Engineer: The target is a RimI-like ribosomal protein S18 acetylase from Bacteroidales: MNELRIELYQPVYLRDFVRLNLEWIQTFFHLESSDRVVLNDPERYILKQGGQIFFAVNGQGKPVGCCALIKHAPEGYYELAKMAVSPQYQGRGIGTLLGEALLAYAREHEVRKIVLEGNTRLASSIALYRKLGFQEVPNLNAAYERCNIKMELNIV

The starting design is an 85-residue minibinder: MSKEEKMKEIEKEAEELLKEINEFLKKKDEEMTEEEKRERRKELFEKMKEIIERAKKEVGLPKFLNSPAGQDLLLEYYAFEEELQ

How does it sit?

Analyst: Its third and fourth helices lie against a mostly helical patch. Binder L65, Q71, L74 and L75 gather around target L22, while binder D72 and E82 form salt bridges with target R15 and R36, respectively. Every structure here, and every gain, loss or tie, is computed rather than measured.

Engineer: Binder L74 rests against target L22 and Q26, and binder A79 against target R36. Rate L74A+A79G: helps, hurts, or neutral?

Analyst: Hurts, by prediction. No reliable bound arrangement emerges. Trimming leucine probably costs hydrophobic contact, and glycine may loosen the helix, but their effects can't be separated.

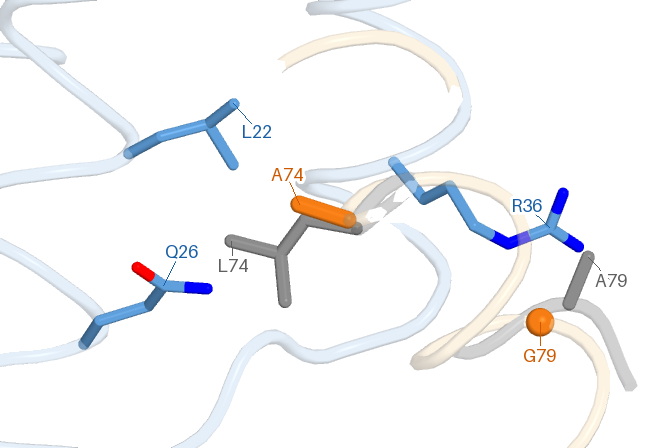
L74A+A79G near target L22, Q26 and R36, with old side chains gray, new ones orange and target residues blue. These views use one predicted model apiece and draw its polar contacts as dashes; the text follows the consensus of the predictions, so the two can differ.

Engineer: Binder P62 touches target E23, and binder L74 meets target L22 and Q26. Binder Y78 lies against target Q26, H30 and L31, hydrogen-bonding to the glutamine. Judge P62Y+L74F+Y78F: does binding drop?

Analyst: Yes, predicted binding drops sharply. The mutant can't be placed with confidence. Crowding by the added rings or loss of the hydroxyl at binder position 78 could contribute.

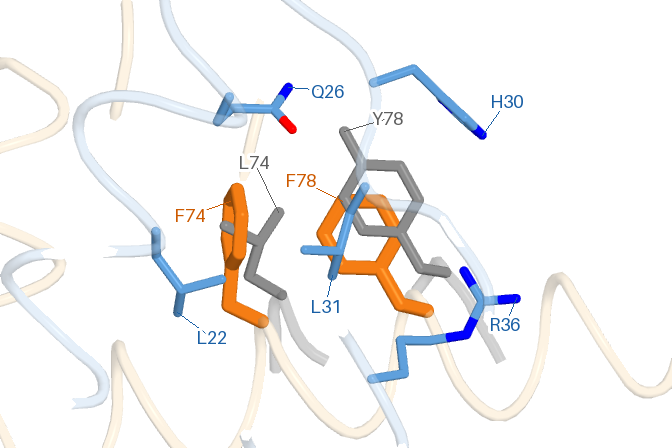
Y78F and L74F beside target L22, Q26, H30 and L31.

Engineer: If P62K replaced that helix 3 proline touching target E23, would you call the result a stronger or weaker binder?

Analyst: Neither; it is predicted to be comparable. Lysine hydrogen-bonds to target Q88, perhaps trading one modest contact for another. The start remains the best design so far.

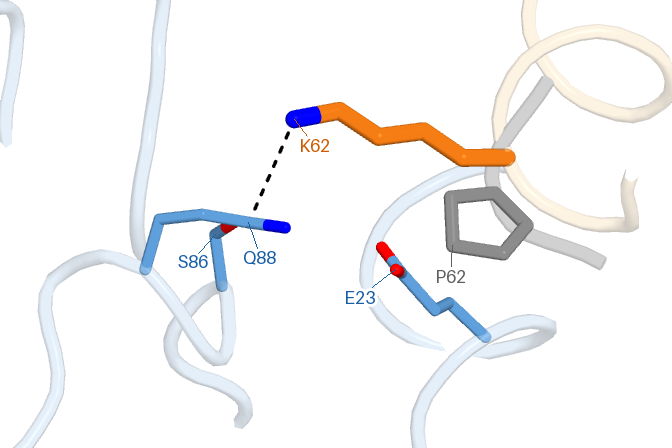
P62K with target E23, S86 and Q88.

Engineer: Binder L61 leans on target E23 and Q26, while binder N22 and E50, in helices 1 and 2, make no lasting target contact. Give me a call on N22K+E50K+L61M: keep, cut, or indifferent?

Analyst: Keep; computed binding improves. The lysines stay off the interface, and methionine only grazes target Q26. Binder N66 gains packing against target R19, while binder Y78 loses its hydrogen bond to target Q26. These shifts don't clearly explain the gain. All three swaps carry forward.

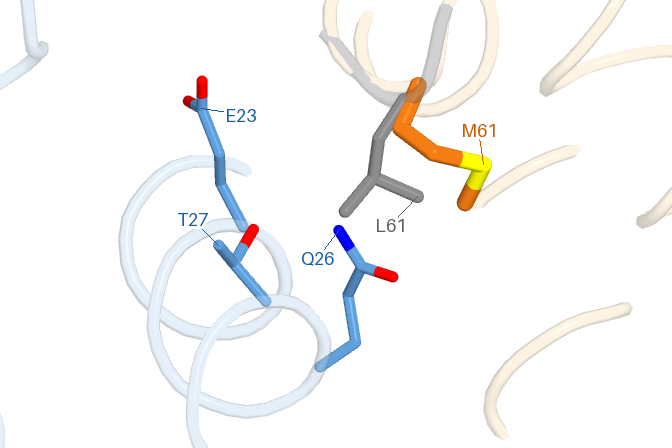
L61M beside target E23, Q26 and T27.

Engineer: Binder A79, in helix 4, sits against target R36. Can I order A79W without worrying about losing binding?

Analyst: No, binding is expected to fall steeply. There is no dependable pose, and I suspect tryptophan is too large for the space beside that arginine.

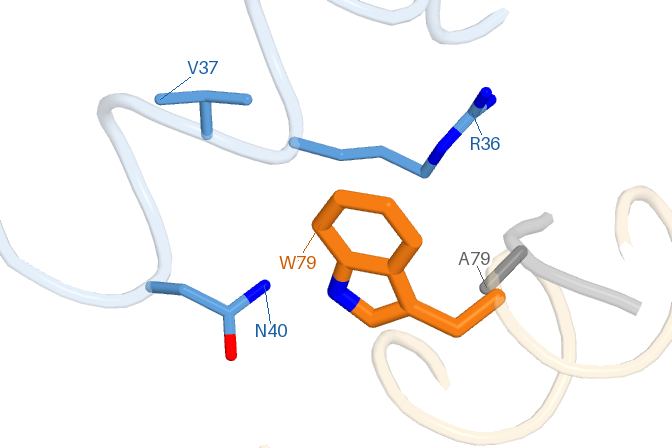
A79W near target R36, V37 and N40.

Engineer: Binder M61 grazes target Q26, binder Y78 contacts target Q26, H30 and L31, and binder E82 pairs with target R36. Rate M61N+Y78F+E82D: helps, hurts, or neutral?

Analyst: Hurts badly, in the prediction. Asparagine hydrogen-bonds to target Q26 and aspartate keeps the salt bridge, but phenylalanine touches only target L31. Binder L75 loses contact with target L22 and R36, and binder N66 loses a hydrogen bond to target K62. Together, the swaps may shift how the helices sit.

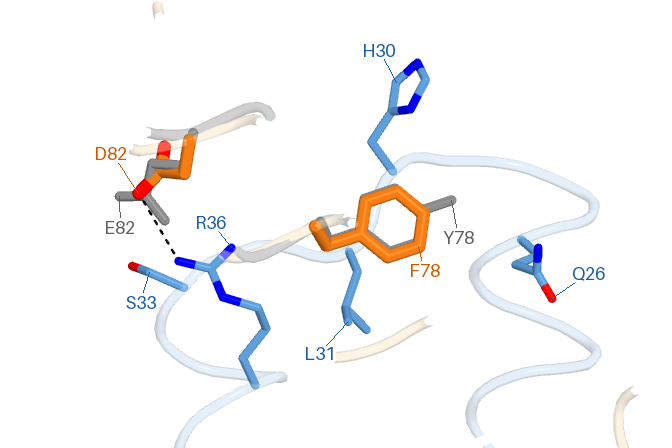
Y78F and E82D with target Q26, L31, S33 and R36.

Engineer: Binder M61 and P62 just brush target Q26 and E23, respectively. Judge M61Y+P62N: does binding drop?

Analyst: Yes, modelled binding drops a long way, leaving no trustworthy pose. Such light contacts hardly explain that, though the pair might alter the local shape of helix 3.

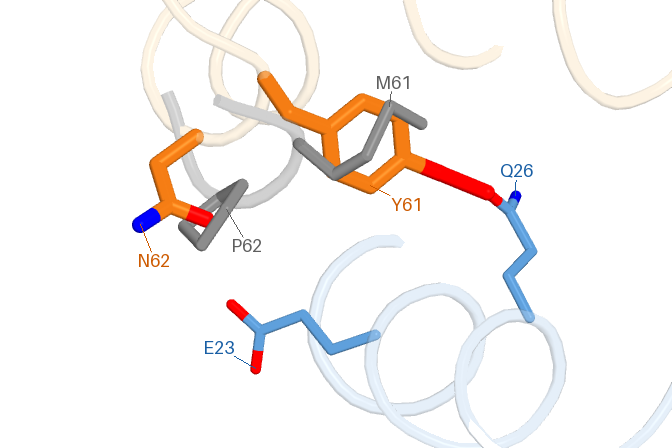
M61Y+P62N beside target E23 and Q26.

Engineer: Binder L65 covers target L22 and E23, binder D72 pairs with target R15, and binder L75 meets target L22 and R36. Would L65P+D72N+L75V make a stronger or weaker binder?

Analyst: Much weaker, by prediction, with no clear placement. Proline can disrupt a helix, asparagine removes the salt bridge's negative charge, and valine has less reach than leucine. Any of them could be responsible.

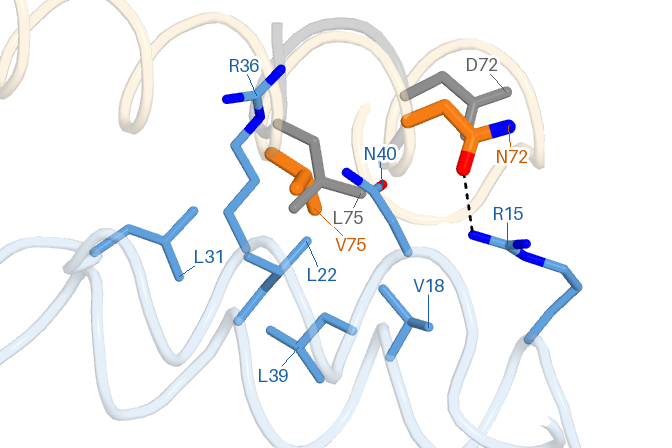
L75V and D72N near target R15, L22 and R36.

Engineer: Take binder L65 alone, against target L22 and E23. Give me a call on L65F: keep, cut, or indifferent?

Analyst: Cut; predicted binding worsens greatly, and no convincing complex forms. Phenylalanine is hydrophobic too, so shape probably matters: a flat ring may not fit where branched leucine does.

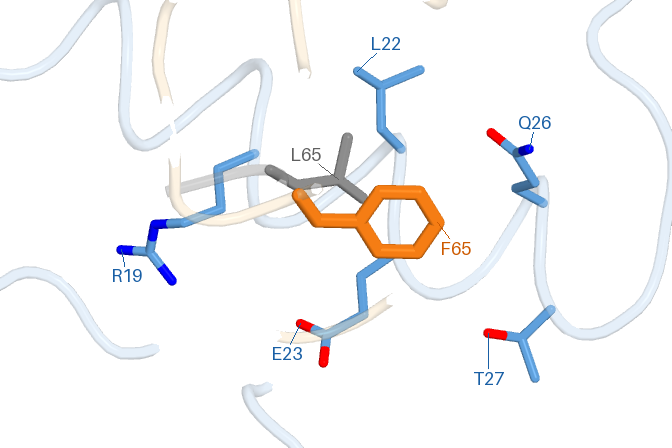
L65F among target R19, L22, E23 and Q26.

Engineer: Binder P62 lightly touches target E23. Can I order P62D without worrying about losing binding?

Analyst: Yes, binding is expected to hold steady. Aspartate skims target E23 and Q88, and binder Y78 trades packing for a hydrogen bond at target Q26. With either charge tolerated, binder position 62 looks peripheral. The best design so far keeps proline.

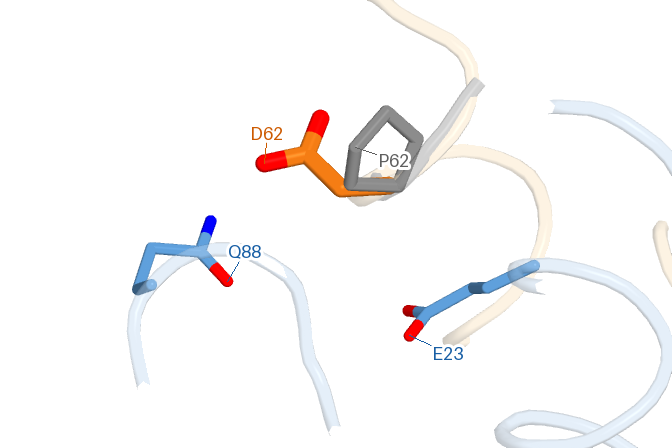
P62D with target E23 and Q88.

Engineer: Binder Y78 lies along target Q26, H30 and L31, and binder A79 meets target R36. Rate Y78F+A79L: helps, hurts, or neutral?

Analyst: Hurts severely, as computed, and the pose is uncertain. Given the tryptophan mutant, extra bulk at binder position 79 is a plausible cause, though neither swap is isolated.

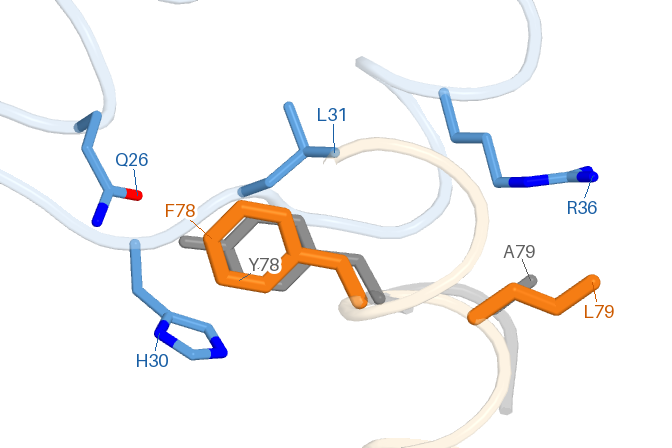
Y78F+A79L beside target Q26, H30, L31 and R36.

Engineer: Binder Y78 has those same contacts, while binder E81 has no consistent target partner. Judge Y78E+E81K: does binding drop?

Analyst: No, predicted binding climbs. Glutamate touches only target L31, and lysine finds no steady partner, so contacts don't explain the gain. An acid might suit the surroundings of target R36, or the new opposite charges, a turn apart, might steady helix 4. Both swaps join the best design so far.

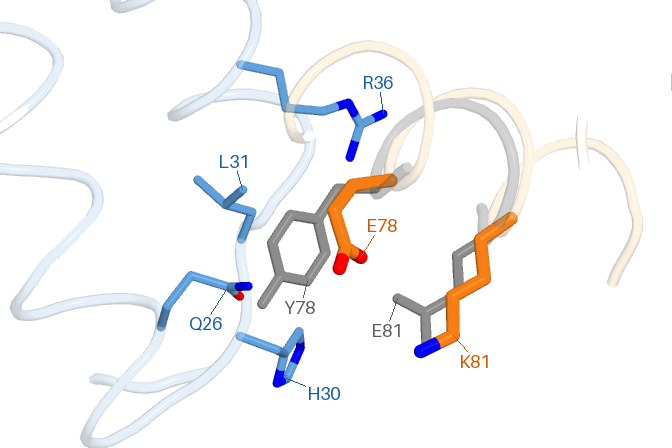
Y78E+E81K near target Q26, H30, L31 and R36.

Engineer: Binder A79 still rests on target R36. If A79V were made, would you call the result stronger or weaker?

Analyst: Far weaker, the prediction says. Valine still touches target R36, so no lost contact accounts for it. Its branched side chain may crowd a close fit, and it favors helices less than alanine does.

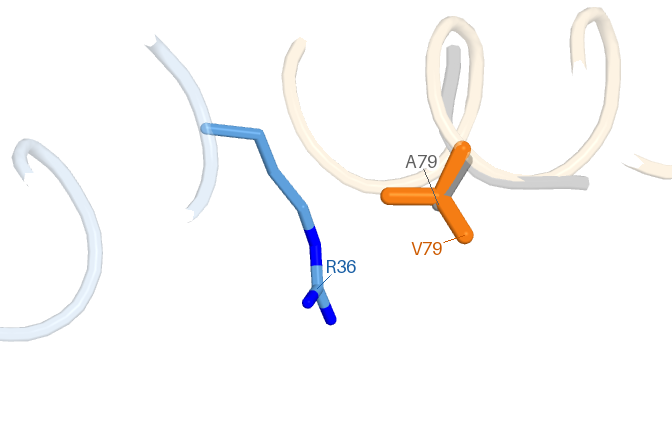
A79V beside target R36.

Engineer: Binder L65 contacts target L22 and E23. Binder Q71 nestles against target V18, R19 and L22, hydrogen-bonding to the backbone and side chain of target R15. Your call on L65Y+Q71I: keep, cut, or indifferent?

Analyst: Cut; modelled binding is far worse, without a credible pose. Isoleucine can't make glutamine's hydrogen bonds, and tyrosine may fit as poorly as phenylalanine seems to. Either could matter.

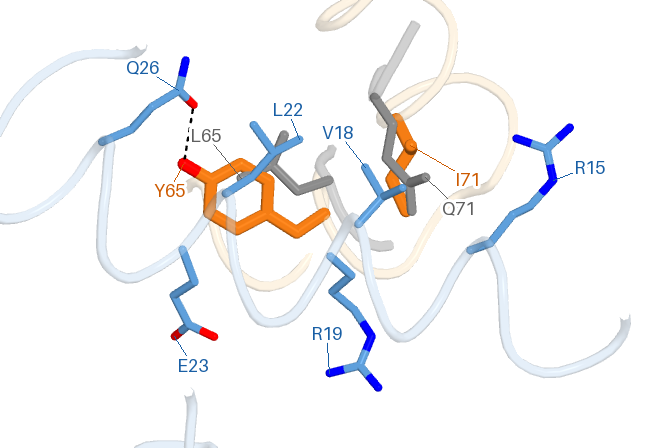
L65Y+Q71I among target R15, V18, R19, L22 and E23.

Engineer: Binder N66, in helix 3, lies against target R19. Can I order N66E without worrying about losing binding?

Analyst: Yes, binding is predicted to improve. Glutamate keeps that contact, and its negative charge plausibly suits target R19 and nearby target K62, though no salt bridge appears. This swap stays.

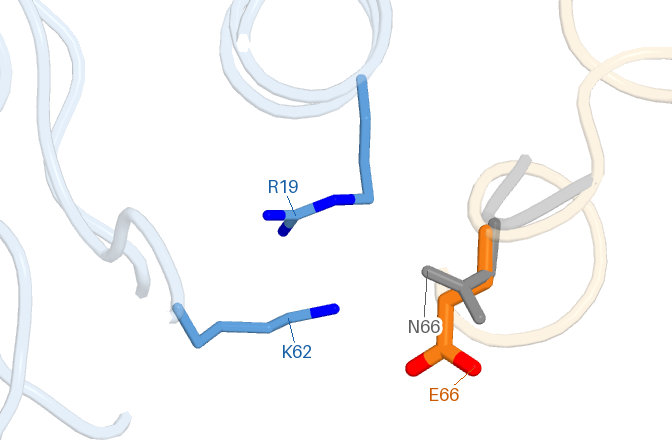
N66E with target R19 and K62.

Engineer: Which design comes out best overall?

Analyst: The one carrying N22K+E50K+L61M+N66E+Y78E+E81K, which has a confidently modelled interface and is predicted to bind far better than the start: MSKEEKMKEIEKEAEELLKEIKEFLKKKDEEMTEEEKRERRKELFEKMKKIIERAKKEVGMPKFLESPAGQDLLLEYEAFKEELQ

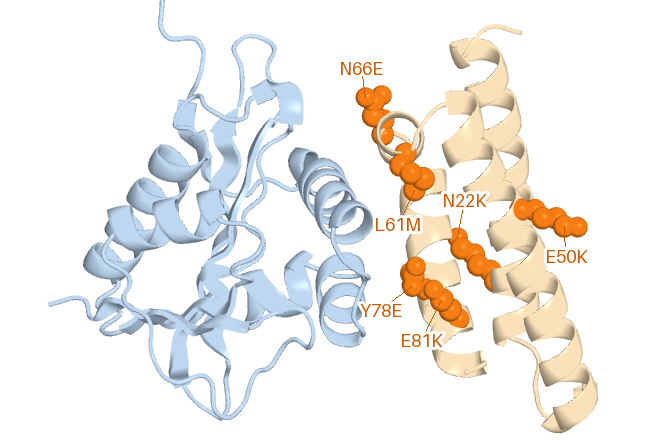
The final complex, with the target pale blue, the binder pale orange and side chains that differ from the start as orange spheres.

Engineer: So what does this target want from a binder?

Analyst: The predictions favor leucines at binder positions 65, 74 and 75 around target L22, a hydrogen-bonding glutamine at 71, and a small alanine at 79. They also favor acids facing the target's arginines: binder E66, D72 and E82 toward target R19, R15 and R36, respectively. Binder E78 and K81 are favored as a pair, while position 62 accepts either charge.

Of the positions carrying the interface, only 65, 66 and 79 have single-swap evidence; the rest lean on contacts and combined swaps. The predictions argue most directly against a ring at binder position 65 or anything bulkier than alanine at 79.